The target is a RelE/StbE family addiction module toxin from an uncultured archaeon.

Target sequence: MEYQIIWSIKAADQMRSFDRSVAKRIHEKVDQLYQNPERFVEKLVRYPYYRLRVGDYRVILDIKHESVRILILKVGHRSKIYER

Starting nanobody, numbered sequentially along the chain: QVKLEESGGGLVQAGRSLRLSCAASEHIFNFYKVGWFRQAPGKERESVAVIGPFDGSTSYADSVKGRFTISRDNAKKTLYLQMNSLKPEDTAVYYCAASGSSRSSFPSWGQGTQVTVSS

A model of the two together, with the target as the first chain:
């Protein structure tokens, strides 16, 4: 089963703010989610979303199993990712 | 959802050039995989050219190598296909496509633009 990966406008804007090497590394790890995403993500305790860890960065995402889609909601440094 | 709209198709003489454009409803960001596909009457749809994320590697069908060039302009939110030295066998409906993953297939497609190459 192959998941469609969709980047929100917020997540895309955040990716553009990172160094190219950081953005590339995050993208490569997100690519791994296209099959068996549950192998790579952690369910968040306080929210109905998942987290992917990439070094000091975090990717917050939603997995829509019924439509086989992964929505990349936001990306940021671990010290800031949970702020508004 | 990414919406894609192709333009630039038409009737052109063999040996001449044509440039296709694909506008997106969202930014075609430098981290999207994007590509051009084509389907001639009675044939299966085939990949023509694909460009990966991050100044990514390009790949071309053998039948178009050296003649076609895929590119994108993130500031204009546009994907291009430059088609030089056109041949009658290039006649097809051309589609642009996009994926947020370099590993998955293409879930988002345009409606297509007709290219007809006369001898």
């Amino acid at each position: 089963m192959e998941y469609q990966i969709i980047w929100s406008i917020k997540a895309a804007d955040q990716m553009r703010s990172f160094d190219r090497s950081v953005a590339k590394r995050i993208h490569e790890k997100v690519d791994q989610l296209y099959q068996n995403p549950e192998r790579f993500v952690e369910k968040l305790v306080r929210y109905p979303y998942y987290r992917l860890r990439v070094g000091d960065y975090r990717v917050i995402l939603d997995i829509k199993h019924e439509s086989v889609r992964i929505l990349i909601l936001k990306v940021g440094h671990r010290s800031k990712i949970y702020e508004r | 959802q990414v919406k894609l709209e192709e333009s630039g198709g038409g009737l052109v003489q063999a040996g001449r050039s044509l440039r296709l454009s694909c506008a997106a409803s969202e930014h075609i960001f430098n981290f999207y995989k994007v590509g051009w596909f084509r389907q001639a009457p009675g044939k299966e749809r085939e990949s023509v050219a694909v460009i990966g994320p991050f100044d990514g590697s390009t790949s071309y069908a053998d039948s178009v190598k050296g003649r076609f060039t895929i590119s994108r302009d993130n500031a204009k939110k546009t994907l291009y296909l430059q088609m030089n030295s056109l041949k009658p066998e290039d006649t097809a409906v051309y589609y642009c496509a996009a994926s947020g993953s370099s590993r998955s297939s293409f879930p988002s497609w345009g409606q297509g633009t007709q290219v007809t190459v006369s001898s």

All structures and binding effects described here are computed predictions, not experimental measurements.

F31Q/F54D/P107A in the binder is predicted to weaken binding sharply relative to the starting design, which remains the baseline. Binder F31 in CDR1 lies against target W7, A12, M15 and H27, F54 in CDR2 against target A23, K24 and H27, and P107 in CDR3 against target Q4. The variant cannot be placed reliably on the target. Exchanging two aromatic rings for polar groups probably removes useful nonpolar packing, although the three changes cannot be weighed separately.

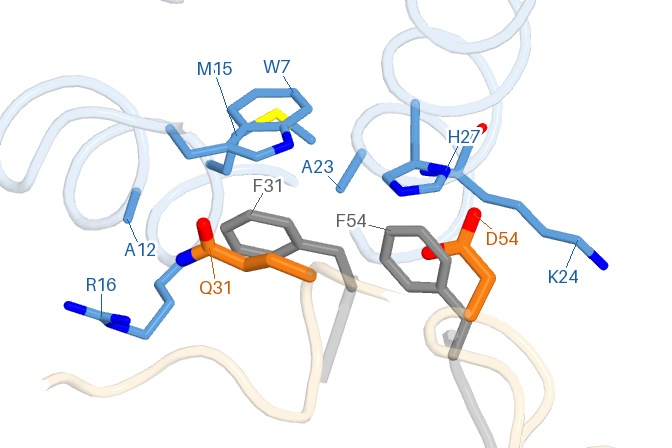
F31Q/F54D laid onto the starting pose, with old side chains in gray, new ones in orange and target W7, A12, M15, A23, K24 and H27 in blue. Each close-up shows one of several predicted models, with close polar atoms joined by dashes; the text goes by what most predictions agree on, which may be fewer bonds.

Applied to the baseline, F29D/F31H is computed to disfavor binding and is dropped. Binder F29 originally rests on target A12 and R16, beside the patch covered by binder F31. An aspartate could in principle pair with that arginine, but no dependable complex emerges. Greater polarity seems a poor match for this largely hydrophobic surface.

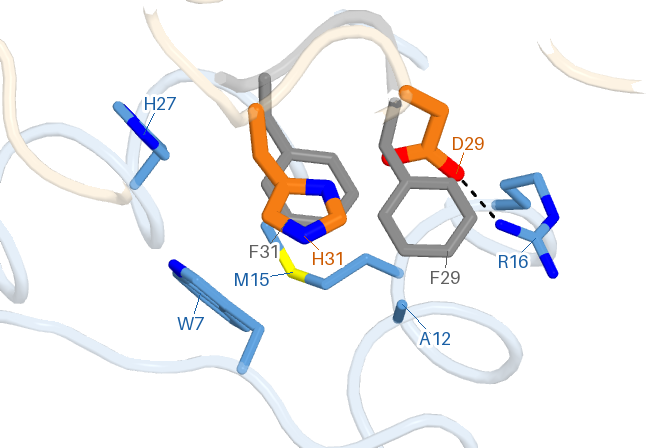
F29D/F31H with target W7, A12, M15, R16 and H27.

I28V/F31L/R103S in the binder is expected to raise affinity for the target greatly, and this variant becomes the baseline. Binder L31 keeps all of the phenylalanine's partners, including the backbone hydrogen bond to target H27, while binder V28 only grazes target A12 and R16. Binder position 103 trades packing against target D31 and Y34 for hydrogen bonds to target E2 and Q4.

Nearby, binder S101 gains a bond to the backbone of target Y3, S102 meets target Y34, and the S104 backbone bonds to target E2. Binder F29 leaves target A12, and the backbone bonds from binder F54 to target R20 and from binder G100 to target W7 disappear. The smaller side chains may let CDR3 settle along the target's N-terminal segment.

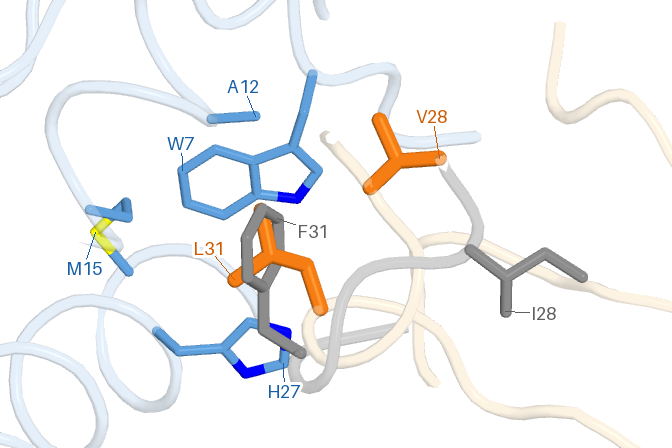
I28V/F31L with target W7, A12, M15 and H27.

Y32F/G100Y/S103R is predicted to weaken binding severely and is not retained. In the baseline, binder Y32 both packs against target W7 and hydrogen-bonds to its backbone, and binder G100 skims target I5, W7 and D31. The variant has no well-defined binding mode. Loss of the Y32 hydroxyl, crowding at position 100 and loss of the serine that bonds to target E2 and Q4 are all plausible causes.

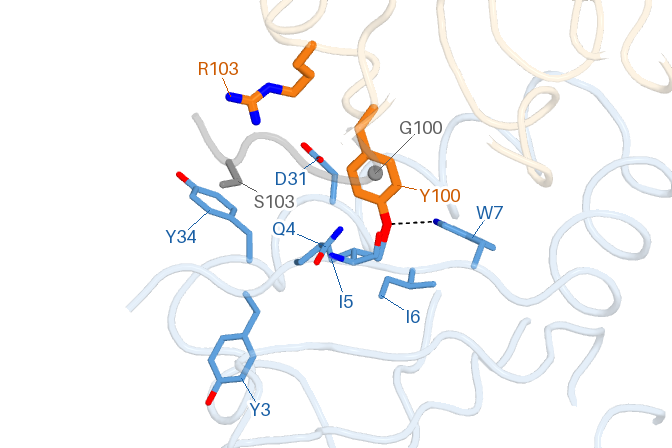
G100Y/S103R with target Q4, I5, W7, D31 and Y34.

Applied to the baseline, D55G/S101A/P107T strongly disfavors modelled binding and is discarded. Glycine cannot make the salt bridge between binder D55 and target R20, alanine lacks the hydroxyl that links binder S101 to the target Y3 backbone, and threonine replaces the proline ring resting on target Q4. With the variant's placement uncertain, the cost of each change is unknown.

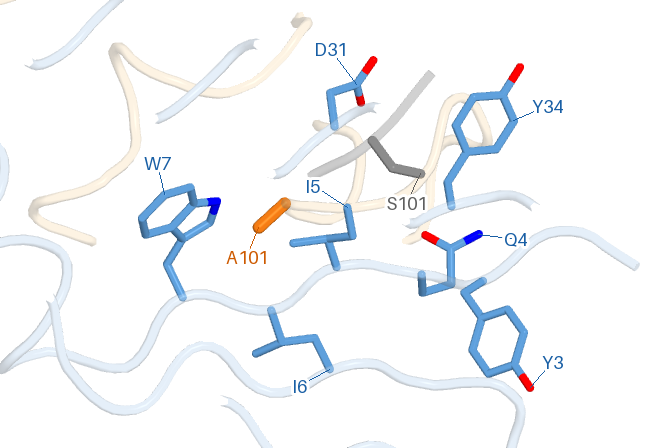
S101A laid onto the baseline pose, with target Y3, Q4, I5, D31 and Y34.

L31F/S103R in the binder is expected to lower affinity substantially, so L31 and S103 stay. The changes return a rigid ring to the patch around target W7 and M15, and a long cation to the site beside target E2 and Q4, and no reliable complex results. Because this variant differs from the starting design only by I28V, that change alone appears insufficient for the earlier gain.

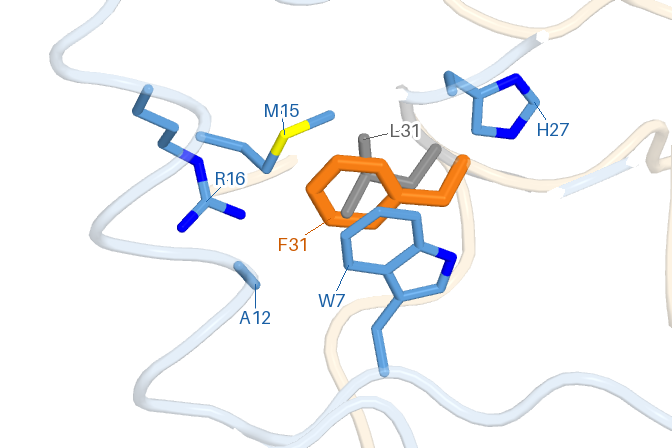
L31F with target W7, A12, M15, R16 and H27.

V28L/P107A is predicted to weaken binding markedly and is set aside. Binder V28 makes only glancing contact with target A12 and R16, and binder P107 rests on target Q4. These modest contacts do not readily explain why the variant loses a defined pose, although the proline may also help to hold CDR3 in shape.

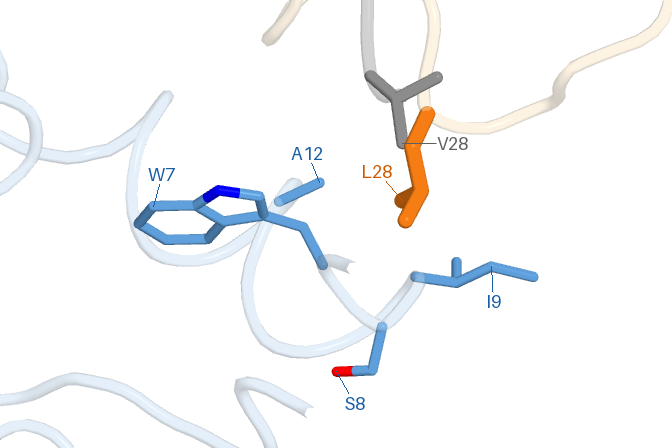
V28L with target W7, S8, I9 and A12.

Applied to the baseline, F29L/S101N favors predicted binding, and both changes are carried forward. Neither residue at binder position 29 touches the target consistently, and binder N101 preserves the serine's bond to the target Y3 backbone and its packing against target I5 and Y34. The differences arise elsewhere: binder E26 gains a salt bridge to target R16, while binder S103 takes over from S102 against target Y34 and gives up its bonds to target E2 and Q4. The benefit may therefore be indirect.

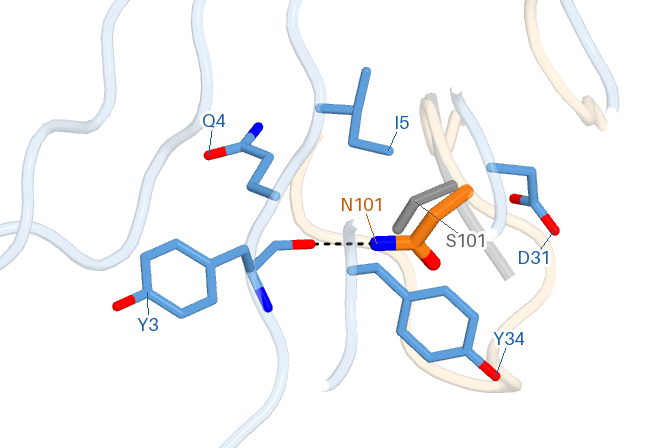
S101N with target Y3, Q4, I5, D31 and Y34.

N101S/S105T in the binder is expected to raise affinity, and the variant is adopted as the baseline. Binder position 101 keeps the same partners on returning to serine. Whereas binder S105 only brushes target E2, T105 hydrogen-bonds to target Q4 through both backbone and side chain. Binder S99 and the G100 backbone also bond to that glutamine, and contact with target Y34 passes from binder S103 back to S102. The network around target Q4 is a likely source of the gain, perhaps because the branched threonine steadies the loop.

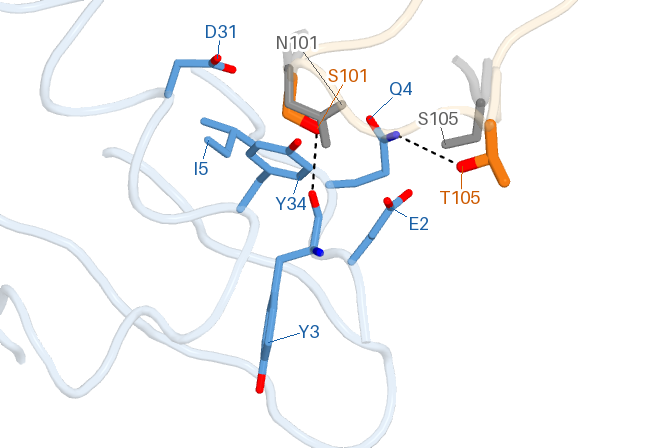
N101S/S105T with target E2, Y3, Q4, I5, D31 and Y34.

S102A/P107N is predicted to weaken binding and is not kept. Binder A102 still lies against target Y34 but loses the serine's side-chain and backbone hydrogen bonds to target D31. Binder N107 adds a bond to target Q4, yet the binder G100 backbone releases that residue and binder S104 loses a bond to target E2. The new bond apparently cannot offset these losses.

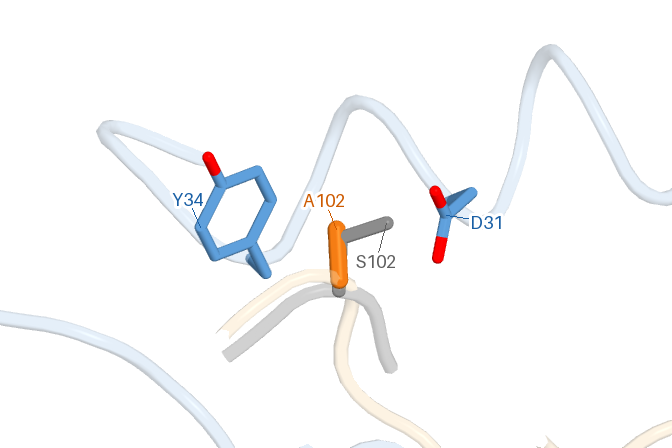
S102A with target D31 and Y34.

Applied to the baseline, Y32P/S104P heavily disfavors computed binding and is dropped. Binder Y32 normally holds target W7, and binder S104 bonds to target E2 through both backbone and side chain. Proline offers neither a hydroxyl nor a backbone NH, and it restricts loop geometry, which may explain why no credible bound arrangement is found.

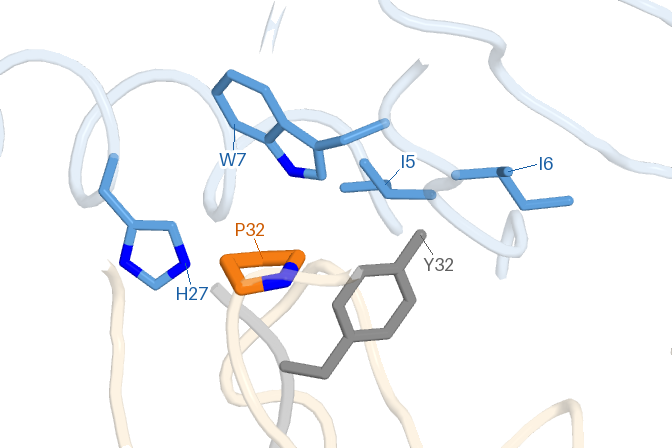
Y32P with target I5, I6, W7 and H27.

L31Y/S104L in the binder is expected to lower affinity greatly, leaving the baseline unchanged. Tyrosine brings a larger, polar-tipped ring to the site where leucine fits among target W7, A12, M15 and H27. Leucine at binder position 104 puts a hydrocarbon in place of a hydroxyl bonded to target E2. Either mismatch could be responsible, but the variant's pose is too uncertain to tell.

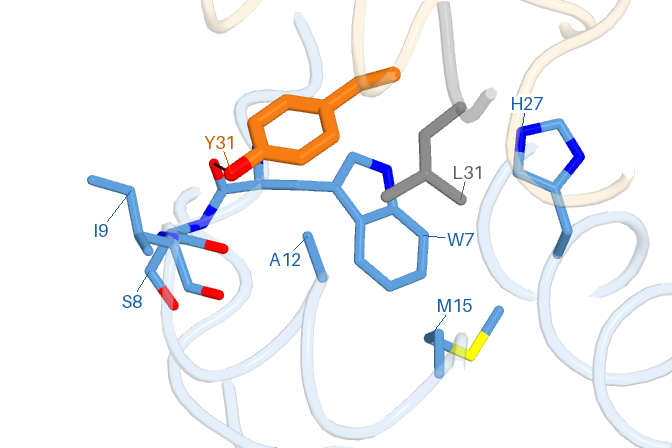
L31Y with target W7, I9, A12, M15 and H27.

S101E/S103R is predicted to weaken binding sharply and is discarded. The two binder serines bond to the target Y3 backbone and target E2, respectively, and no trustworthy contacts can be assigned to their replacements. Glutamate may be repelled by nearby target D31, while arginine may be too bulky for this loop arrangement despite its complementary charge.

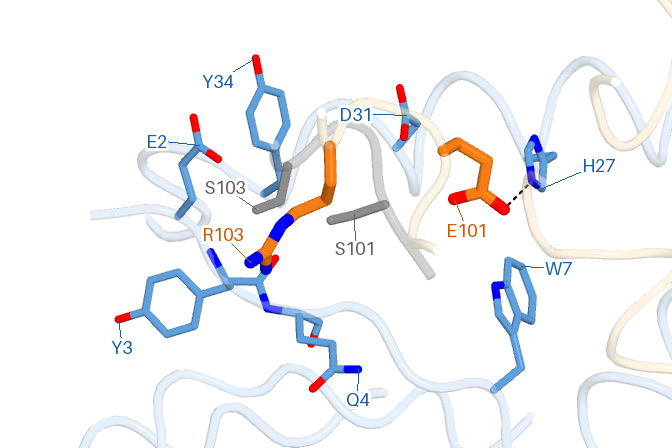
S101E/S103R with target E2, Y3, Q4, D31 and Y34.

Applied to the baseline, D55N/S101Q is roughly binding-neutral in the prediction and is not adopted. Binder N55 loses the salt bridge to target R20, and binder Q101 shifts from target Y3, I5 and Y34 to target H27 and D31. Binder S103 switches its bond from target E2 to Q4, which binder S99 releases. The salt bridge and the bond to target Y3 thus seem dispensable, or else the new contacts compensate for them.

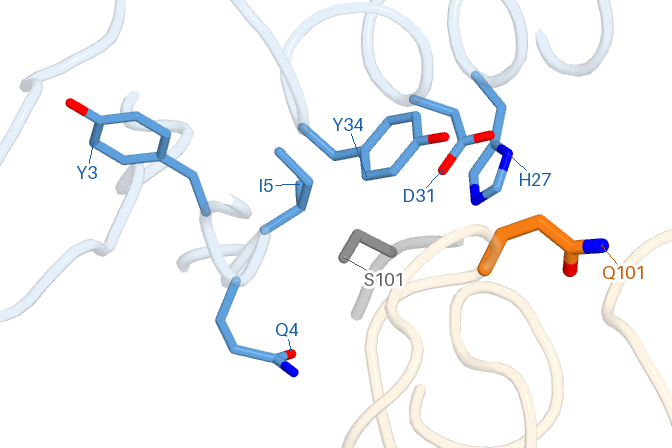
S101Q with target Y3, Q4, I5, H27, D31 and Y34.

L31F/Y32F/D55G in the binder is expected to lower affinity severely and is set aside. The variant, which has no settled pose, enlarges the residue facing target M15, removes the hydroxyl bonded to the target W7 backbone and removes the charge paired with target R20. Since the preceding variant tolerates losing that salt bridge, the CDR1 changes are the likelier cause, though glycine could also loosen CDR2.

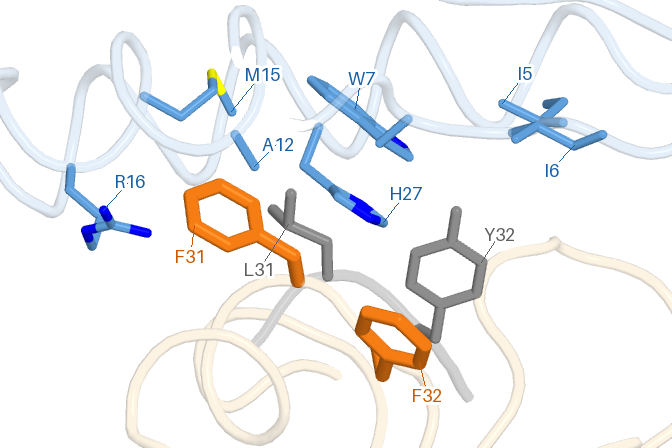
L31F/Y32F with target W7, A12, M15 and H27.

Y32F/P53S is predicted to weaken binding substantially, and the baseline stands. Phenylalanine retains a ring that could cover target W7 but cannot bond to its backbone, and serine replaces the binder proline lying against target H27. As with the other variants containing Y32F, no reliable complex forms. This points to a role for the hydroxyl, although the change is never tested alone.

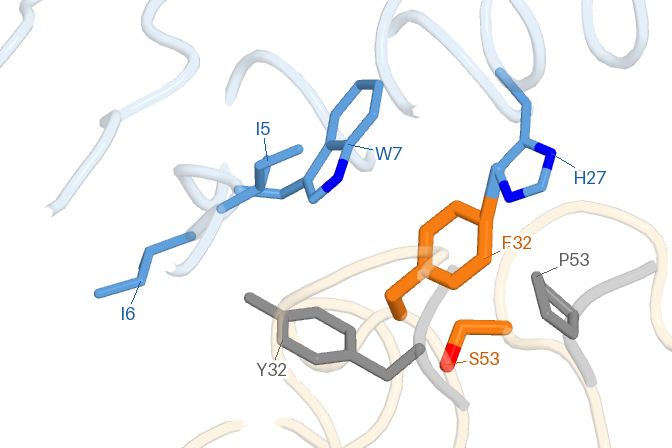
Y32F/P53S with target I5, I6, W7 and H27.

Applied to the baseline, P53V/S101K strongly disfavors modelled binding and is not retained. Valine keeps a nonpolar group available for target H27 but lacks proline's backbone constraint. Lysine introduces a long, charged chain where serine tucks against target Y3, I5 and Y34. The variant cannot be positioned with confidence, and either change could contribute.

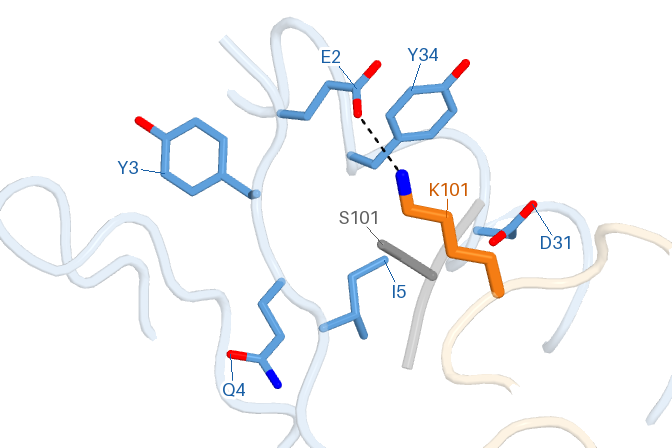
S101K with target E2, Y3, Q4, I5, D31 and Y34.

The best design overall carries I28V/F29L/F31L/R103S/S105T. It has a confidently modelled interface and is predicted to bind far better than the starting nanobody.

Final sequence: QVKLEESGGGLVQAGRSLRLSCAASEHVLNLYKVGWFRQAPGKERESVAVIGPFDGSTSYADSVKGRFTISRDNAKKTLYLQMNSLKPEDTAVYYCAASGSSSSTFPSWGQGTQVTVSS

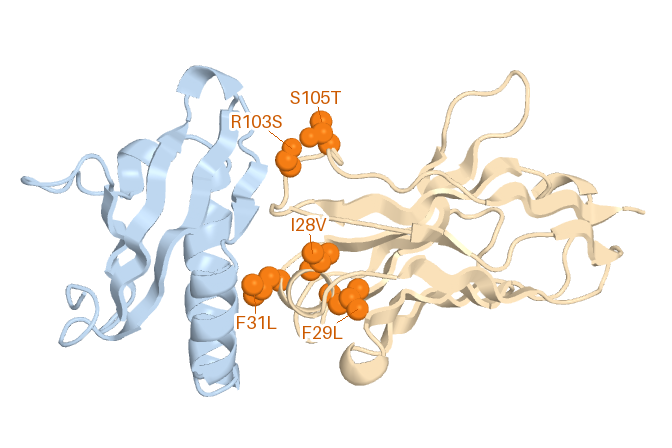
The whole final complex, with the target in pale blue, the binder in pale orange and side chains that differ from the start as orange spheres.

The predictions favor a binder that combines compact nonpolar packing from CDR1 and CDR2 with hydrogen bonding from CDR3, although every preference is inferred from changes made in combination. Leucine is favored at binder position 31, against target W7, A12, M15 and H27, and tyrosine at 32, where it engages both the side chain and backbone of target W7. Binder P53 and F54 cover the target helix bearing A23, K24 and H27. Binder E26 and D55 add salt bridges to target R16 and R20, the latter apparently replaceable.

In CDR3, the models favor small, neutral residues. Binder S99, G100 and T105 bond to target Q4, with binder P107 packed alongside. Binder S102 bonds to target D31, and binder S103 and S104 to target E2. Binder position 101 accepts serine, asparagine or glutamine. The predictions argue against aromatic or polar residues at binder position 31, bulk at 100, charge at 101 and arginine at 103. They also discourage removing the hydroxyls at 32, 102 and 104 or the prolines at 53 and 107.